Interviewer: The starting design is an 85-residue minibinder against the chaperone NapD from Vibrio.

The target sequence is: MPKNEVHISSLIVHVSPDYLETVKSQINLIDSAEVYGDSPEGKIVVVLETGAHGFITKTIDVINHLPHVLNTVMVYHQIETDLDDVDSNTGKQQSQVEGEV

The starting binder is: SPKIPVVVLKGNNGFPLAAFNEALDNGADEIKVIQIPADADDGAGGDDNDENAVIFTLAELVLAKEAHAKDPAVRRIIDRWKAKQ

In silico complex, binder last:
Amino acid sequence: MPKNEVHISSLIVHVSPDYLETVKSQINLIDSAEVYGDSPEGKIVVVLETGAHGFITKTIDVINHLPHVLNTVMVYHQIETDLDDVDSNTGKQQSQVEGEV
Amino acid sequence: SPKIPVVVLKGNNGFPLAAFNEALDNGADEIKVIQIPADADDGAGGDDNDENAVIFTLAELVLAKEAHAKDPAVRRIIDRWKAKQ
Repeated sequence: MPKNEVHISSLIVHVSPDYLETVKSQINLIDSAEVYGDSPEGKIVVVLETGAHGFITKTIDVINHLPHVLNTVMVYHQIETDLDDVDSNTGKQQSQVEGEV
Repeated sequence: SPKIPVVVLKGNNGFPLAAFNEALDNGADEIKVIQIPADADDGAGGDDNDENAVIFTLAELVLAKEAHAKDPAVRRIIDRWKAKQ
């Protein structure tokens, strides 16, 4: 029933710049992760797509423990549940980070 | 130089769009991010503590947000960034 839920998260993974390509290759071996881009300063954009919130945390932990990874920051998280509730096609599933401060 | 917005993130809850908008409004190219664990008790002035801070360019954050372009709020921010370029 709730398996229509997909969690899409974007991370920026900060790595030692000399190892940028090495870490990108290691991240691409992770089934739920995809490298989306990078910068010469050692920032790698990684998108996670998982079926459960707890799996996001586990995947982030795996990435954070790869050699030469300095830290990771999740910069956005989205839950897609529109398979059952396509009629409600809104961003109101959770308070996705939508800041008006 | 423009003032860099500072944001404190707890755990894996994601990045507040307000700081991105503030950077765009101010002409800043960067955002300082301080990440603390979701269950950190000491909440000790992590927002004042640069040793836990990472600086991201708006271009890096746009790349991260393009995966979420279906969300209208995210698409609007991406469009604002591109128009600034």

How does it sit?

Designer: Mostly against the target's strands. Binder F15 pairs its backbone with target V75, and binder F56 lies against target I12, K43 and V73. The binder's second helix covers target V45 and V75, and the following loop brings H68 up to target S10 and Q78. All structures and binding effects here are computed, and none is measured.

Interviewer: With that as the baseline, what does Q35M/E60I/K70R do?

Designer: It gives a predicted loss, and the variant cannot be placed reliably. Binder E60 has a salt bridge to target K43 and a hydrogen bond to target S39, neither of which isoleucine's side chain can make. Binder Q35 and K70 only graze the target, so E60I is the likeliest cause, though it is not isolated.

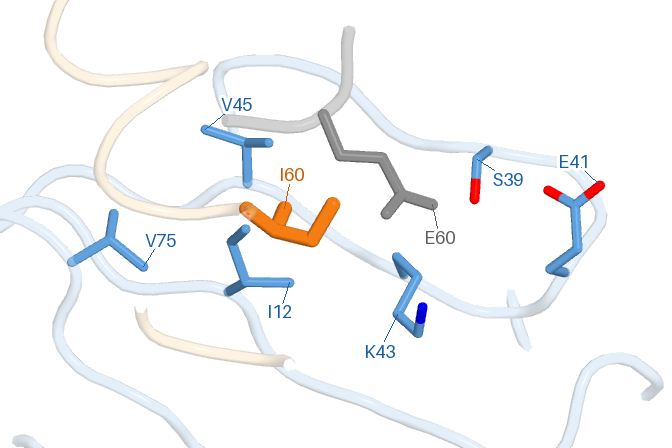
E60I laid onto the baseline pose near target S39, E41 and K43, with the old side chain gray, the new one orange and target residues blue. In every panel, a dashed line is a polar contact in that particular model; the text goes by what most predictions agree on, which may be fewer bonds.

Interviewer: And N12F/A67K/H68A?

Designer: This is expected to reduce affinity, again with no dependable pose. In the baseline, binder N12 rests on target M74 and binder A67 on target V47, while binder H68 hydrogen-bonds to target S10 and Q78. Alanine cannot supply those bonds, but any of the substitutions could contribute.

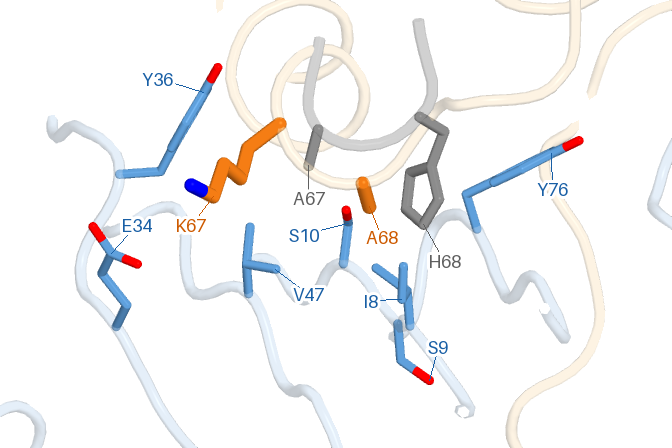
H68A and A67K laid onto the baseline pose, near target S10, Y36, V47 and Y76.

Interviewer: What about H68F alone?

Designer: It is predicted to destabilize the complex, and its pose is uncertain. Phenylalanine offers a ring that might replace histidine's packing against target I8, S9 and Y76, but no nitrogens for hydrogen bonding. That suggests the site needs more than a flat ring.

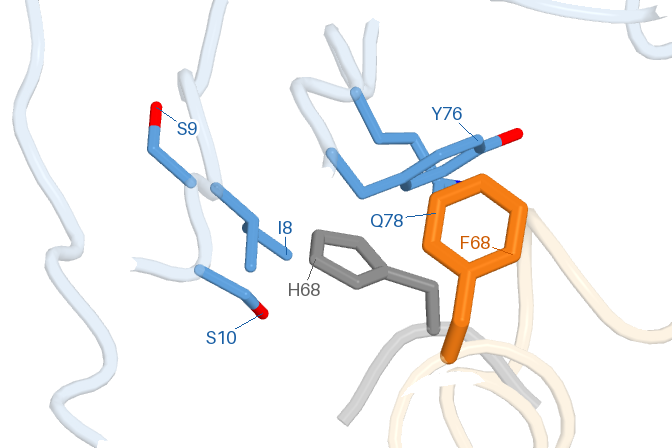
H68F laid onto the baseline pose, near target I8, S10, Y76 and Q78.

Interviewer: How does F15I fare?

Designer: It brings a large predicted gain and becomes the baseline. This binder loop residue shifts its packing from target V75 to V73, keeps its backbone bond to V75 and adds one to target M74. Binder Q35 also gains a hydrogen bond to the backbone of target T72, though binder A64 loses its bond to target S10. The smaller, beta-branched side chain probably lets the loop lie more snugly along the target strand.

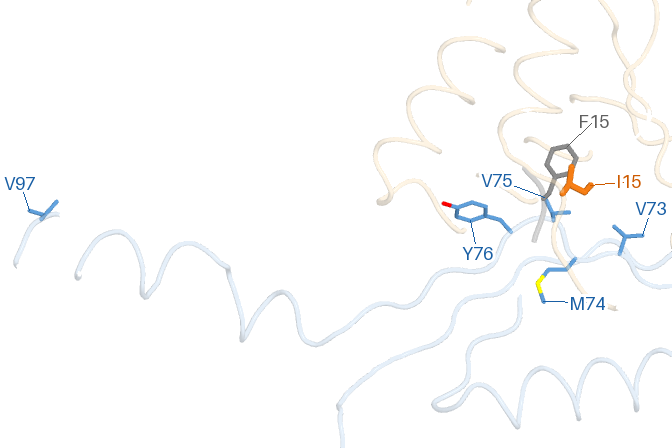
F15I beside target V73, M74 and V75.

Interviewer: What happens with L17E?

Designer: Predicted affinity is essentially unchanged, so leucine stays. In the binder's first helix, L17 leans on target Y76, whereas glutamate meets target Q96. Binder I15 loses its backbone bond to target V75 while binder A64 regains its bond to target S10, and these changes may cancel.

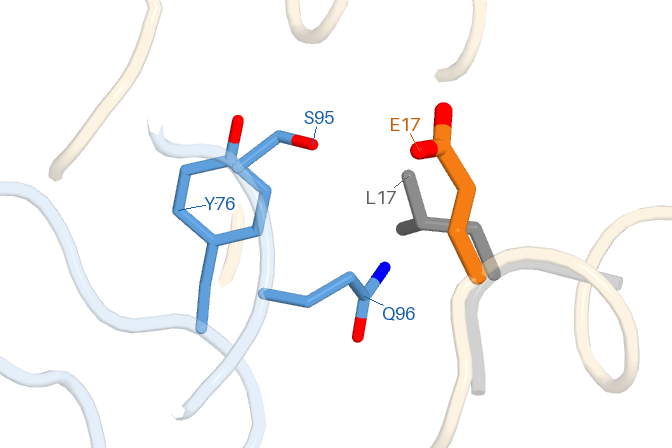
L17E with target Y76, S95 and Q96.

Interviewer: And V54T?

Designer: It is expected to enhance affinity, and it is carried forward. Valine, on the binder's third strand, only brushes target H14, K43 and N71. Threonine has nearly the same shape but adds a hydroxyl, and it hydrogen-bonds to N71, plausibly a better match for this polar patch. A salt bridge also appears between binder K70 and target E80.

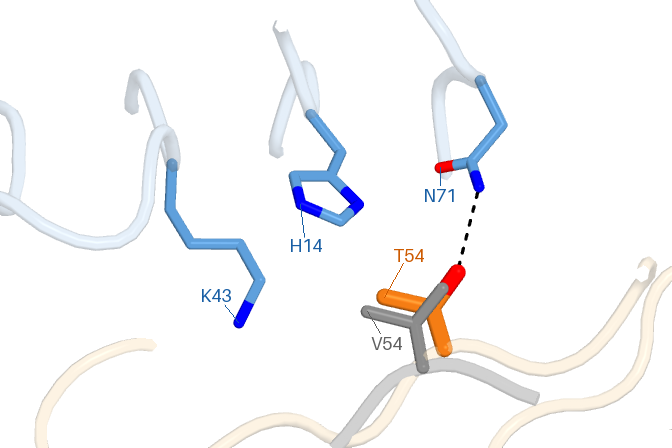
V54T with target H14, K43 and N71.

Interviewer: What does G14P do?

Designer: Proline is predicted to stabilize the complex and joins the baseline. Glycine makes little contact, while proline sits against target M74. It also restricts the backbone, which may lower the cost of ordering this binder loop. The predicted gain comes despite binder I15 losing its backbone bond to target V75.

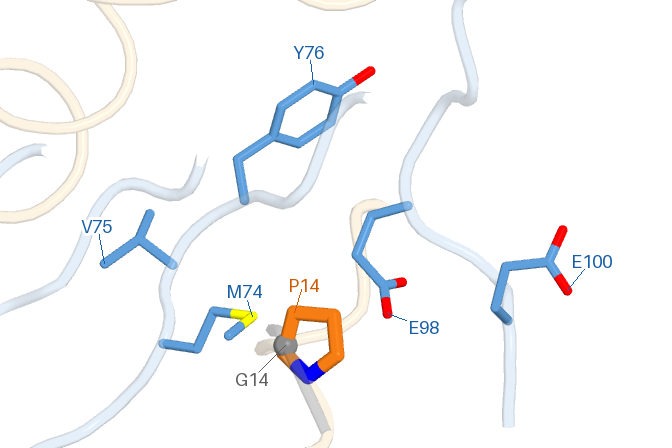
G14P beside target M74, V75 and Y76.

Interviewer: And I15W, next door?

Designer: That is a large predicted loss. Tryptophan keeps the packing on target V73 and the backbone bond to target M74, and even reaches target V75, so the contacts do not explain it. Since phenylalanine also trails isoleucine by a wide margin, a bulky ring may be hard to accommodate here.

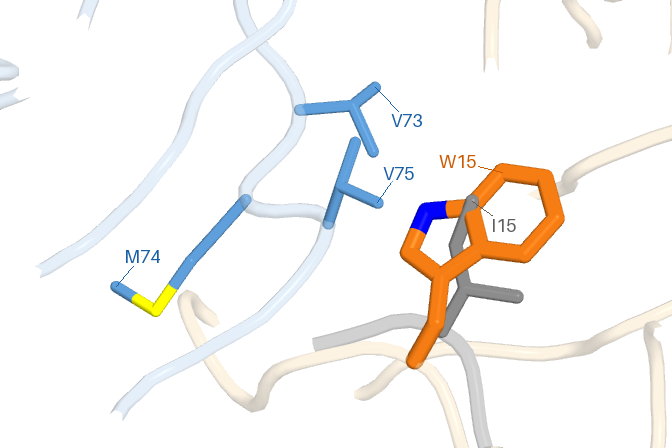
I15W beside target V73, M74 and V75.

Interviewer: How about E60N/L61Y/A64V, in the binder's second helix?

Designer: Affinity is expected to fall sharply. Binder N60 hydrogen-bonds to target E41 and K43 but gives up the salt bridge. Binder Y61 scarcely reaches target V75, where leucine packs, and binder V64 adds contact with target I12 while binder K65 comes off V75. Lost charge pairing, poorer packing and crowding are all plausible, and this variant cannot separate them.

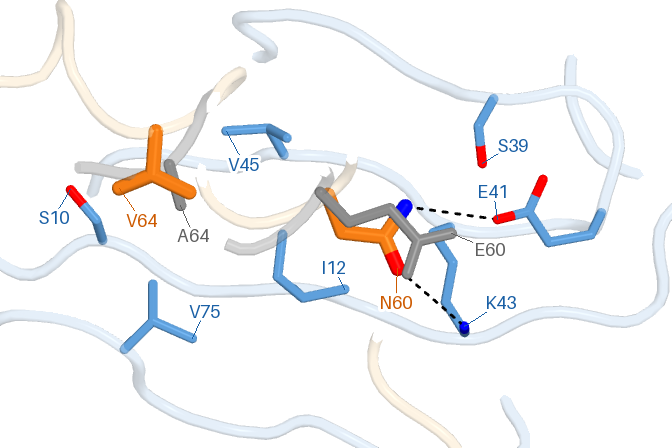
E60N and A64V with target I12, E41, K43 and V75.

Interviewer: What comes of H68W?

Designer: A predicted loss. Tryptophan keeps a hydrogen bond to target S10 and adds packing on target V47, but lacks histidine's bond to target Q78. Binder L17 also leaves target Y76. Histidine's ability to link S10 and Q78 seems to matter more than extra surface.

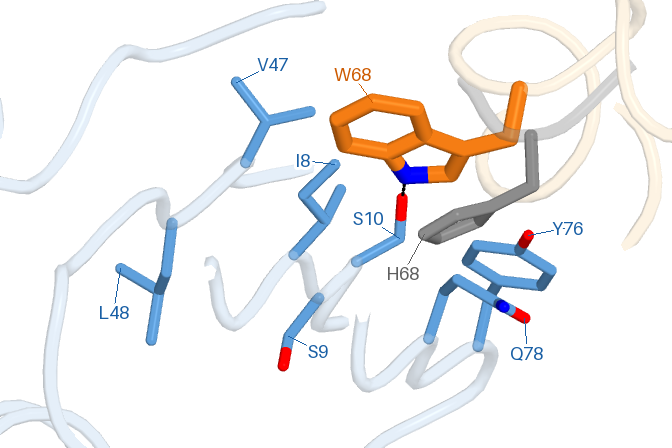
H68W among target I8, S10, V47, Y76 and Q78.

Interviewer: And P14L/L17Y/A67V?

Designer: Together they are predicted to destabilize the complex. Binder L14 spreads over target M74, V75 and Y76, and binder V67 keeps alanine's contacts with target Y36 and V47. But binder Y17 only skims target Y76, and binder N12, V33 and L61 lose their packing on target I60, V73 and V75, respectively. Removing proline's stiffness or leucine's fit at 17 could be responsible.

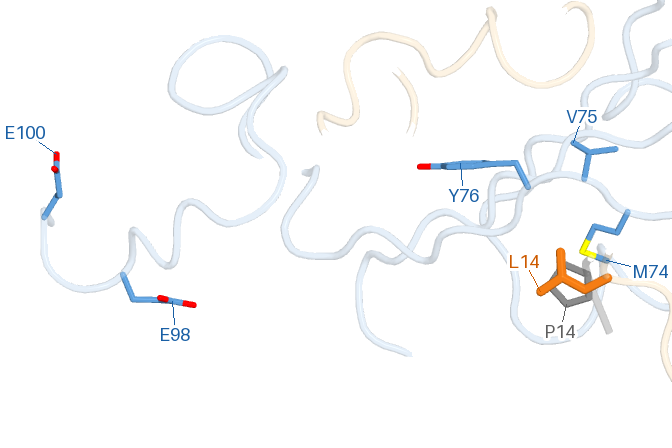
P14L beside target M74, V75 and Y76.

Interviewer: What about H68R?

Designer: Arginine is expected to reduce affinity. It reaches target Y36 and V47 and forms a salt bridge with target E49, but abandons the hydrogen bonds to target S10 and Q78. Target Y76 also loses its bond to binder D71 and its packing with binder L17. The new charge pair apparently cannot repay that disruption.

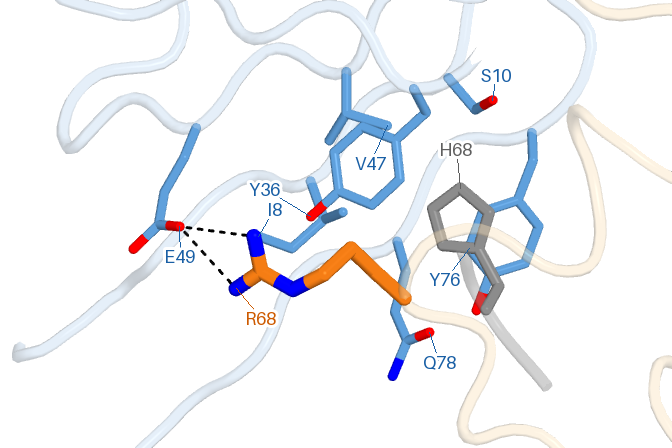
H68R with target S10, Y36, V47, E49 and Q78.

Interviewer: How does N12R/I15Y/V33M compare?

Designer: It shows a large predicted loss, with no trustworthy pose from which to read new contacts. In the baseline, binder N12 touches target I60, and binder I15 and V33 both meet target V73. Tyrosine fits the pattern of unfavorable rings at 15, although the other substitutions may share the blame.

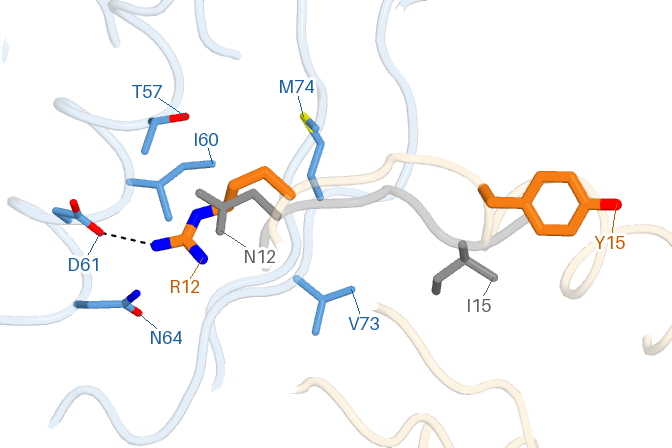
N12R and I15Y with target I60, V73 and M74.

Interviewer: And K65A?

Designer: It is about neutral for predicted affinity, so the baseline stands. Binder K65 lies against target V75, while alanine has no lasting target contact. Meanwhile binder L61 picks up target I12, and binder Q35 and A64 gain hydrogen bonds to target N71 and S10, respectively. Either the lysine contributes little or these adjustments compensate.

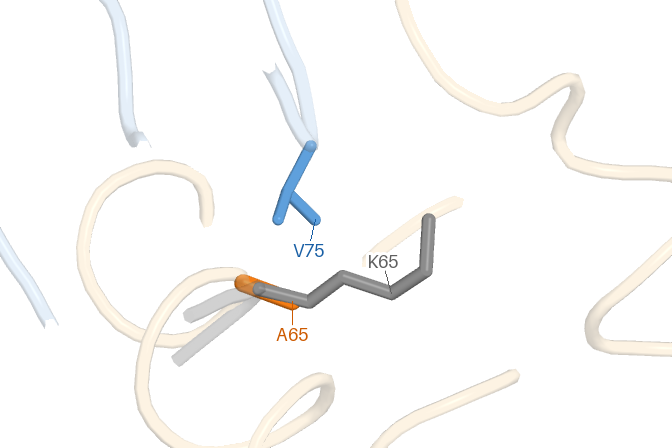
K65A beside target V75.

Interviewer: What does P14K/T54E/A73W do?

Designer: It is predicted to destabilize the complex greatly. Binder K14 touches target M74 and Y76, binder E54 trades the bond to target N71 for a hydrogen bond to target H14 and a salt bridge with target K43, and binder position 73 makes no steady contact either way. Binder V33 comes off target V73. These contacts do not readily explain so large a drop, though losing proline's rigidity or the N71 bond may matter.

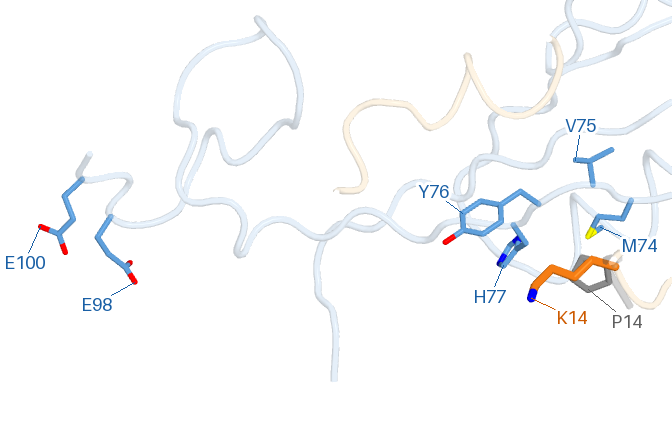
P14K beside target M74, V75 and Y76.

Interviewer: And A64W?

Designer: A steep loss is predicted. Alanine sits close against target V75, whereas tryptophan lies on target I12 and V45. Binder L61 and K65 both lose V75, and binder H68 loses target S9. The bulk probably displaces the helix, consistent with the similar contact losses in the variant containing A64V.

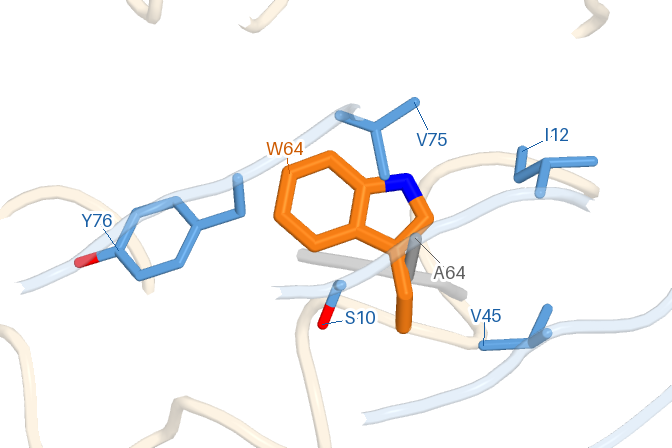
A64W among target I12, V45 and V75.

Interviewer: What about F56Y/K65L/A67K?

Designer: This is expected to enhance affinity and becomes the baseline. Binder Y56 retains the ring's packing on target I12, K43 and V73 and adds a hydrogen bond to target N71. Binder L65 covers target Y76 as well as V75, and binder K67 keeps contact with target Y36 and V47 while hydrogen-bonding to Y36. Binder E60 and L61 also settle onto target I12. Each substitution adds to existing contacts, but none can be credited alone.

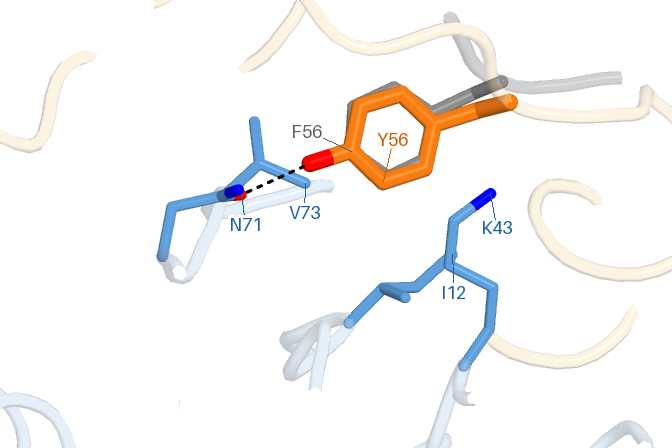
F56Y with target I12, K43, N71 and V73.

Interviewer: Which design comes out best overall?

Designer: The one carrying G14P/F15I/V54T/F56Y/K65L/A67K. It has a large predicted gain over the start and a confidently modelled interface.

Its sequence is: SPKIPVVVLKGNNPIPLAAFNEALDNGADEIKVIQIPADADDGAGGDDNDENATIYTLAELVLALEKHAKDPAVRRIIDRWKAKQ

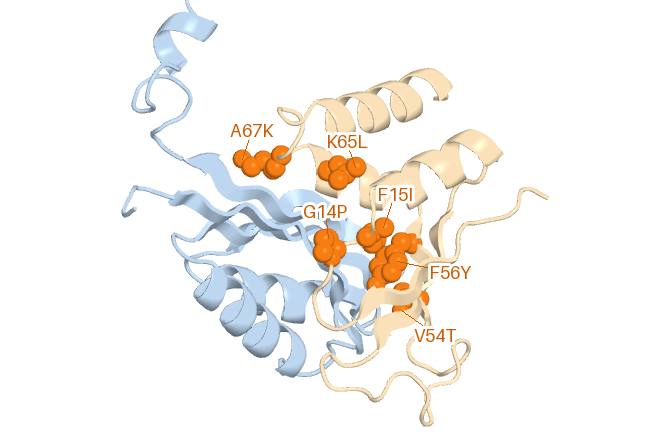
The whole final complex, with the target pale blue, the binder pale orange and side chains that differ from the start as orange spheres.

Interviewer: So what does this target want from a binder?

Designer: The predictions favor a compact binder loop along target V73 and M74, with proline at 14 and, above all, isoleucine at 15. They favor threonine at binder 54 to hydrogen-bond with target N71, a small alanine at binder 64 against target V75, and histidine at binder 68 to link target S10 and Q78.

With less certainty, because the evidence comes from combined substitutions, they favor tyrosine at binder 56 reaching target N71, glutamate at binder 60 opposite target K43, leucines at binder 61 and 65 over target V75, and lysine at binder 67 beside target Y36.

They argue against aromatic rings at binder 15, bulk at binder 64, and replacing binder H68 with a larger ring or arginine, even when the newcomer makes contacts of its own.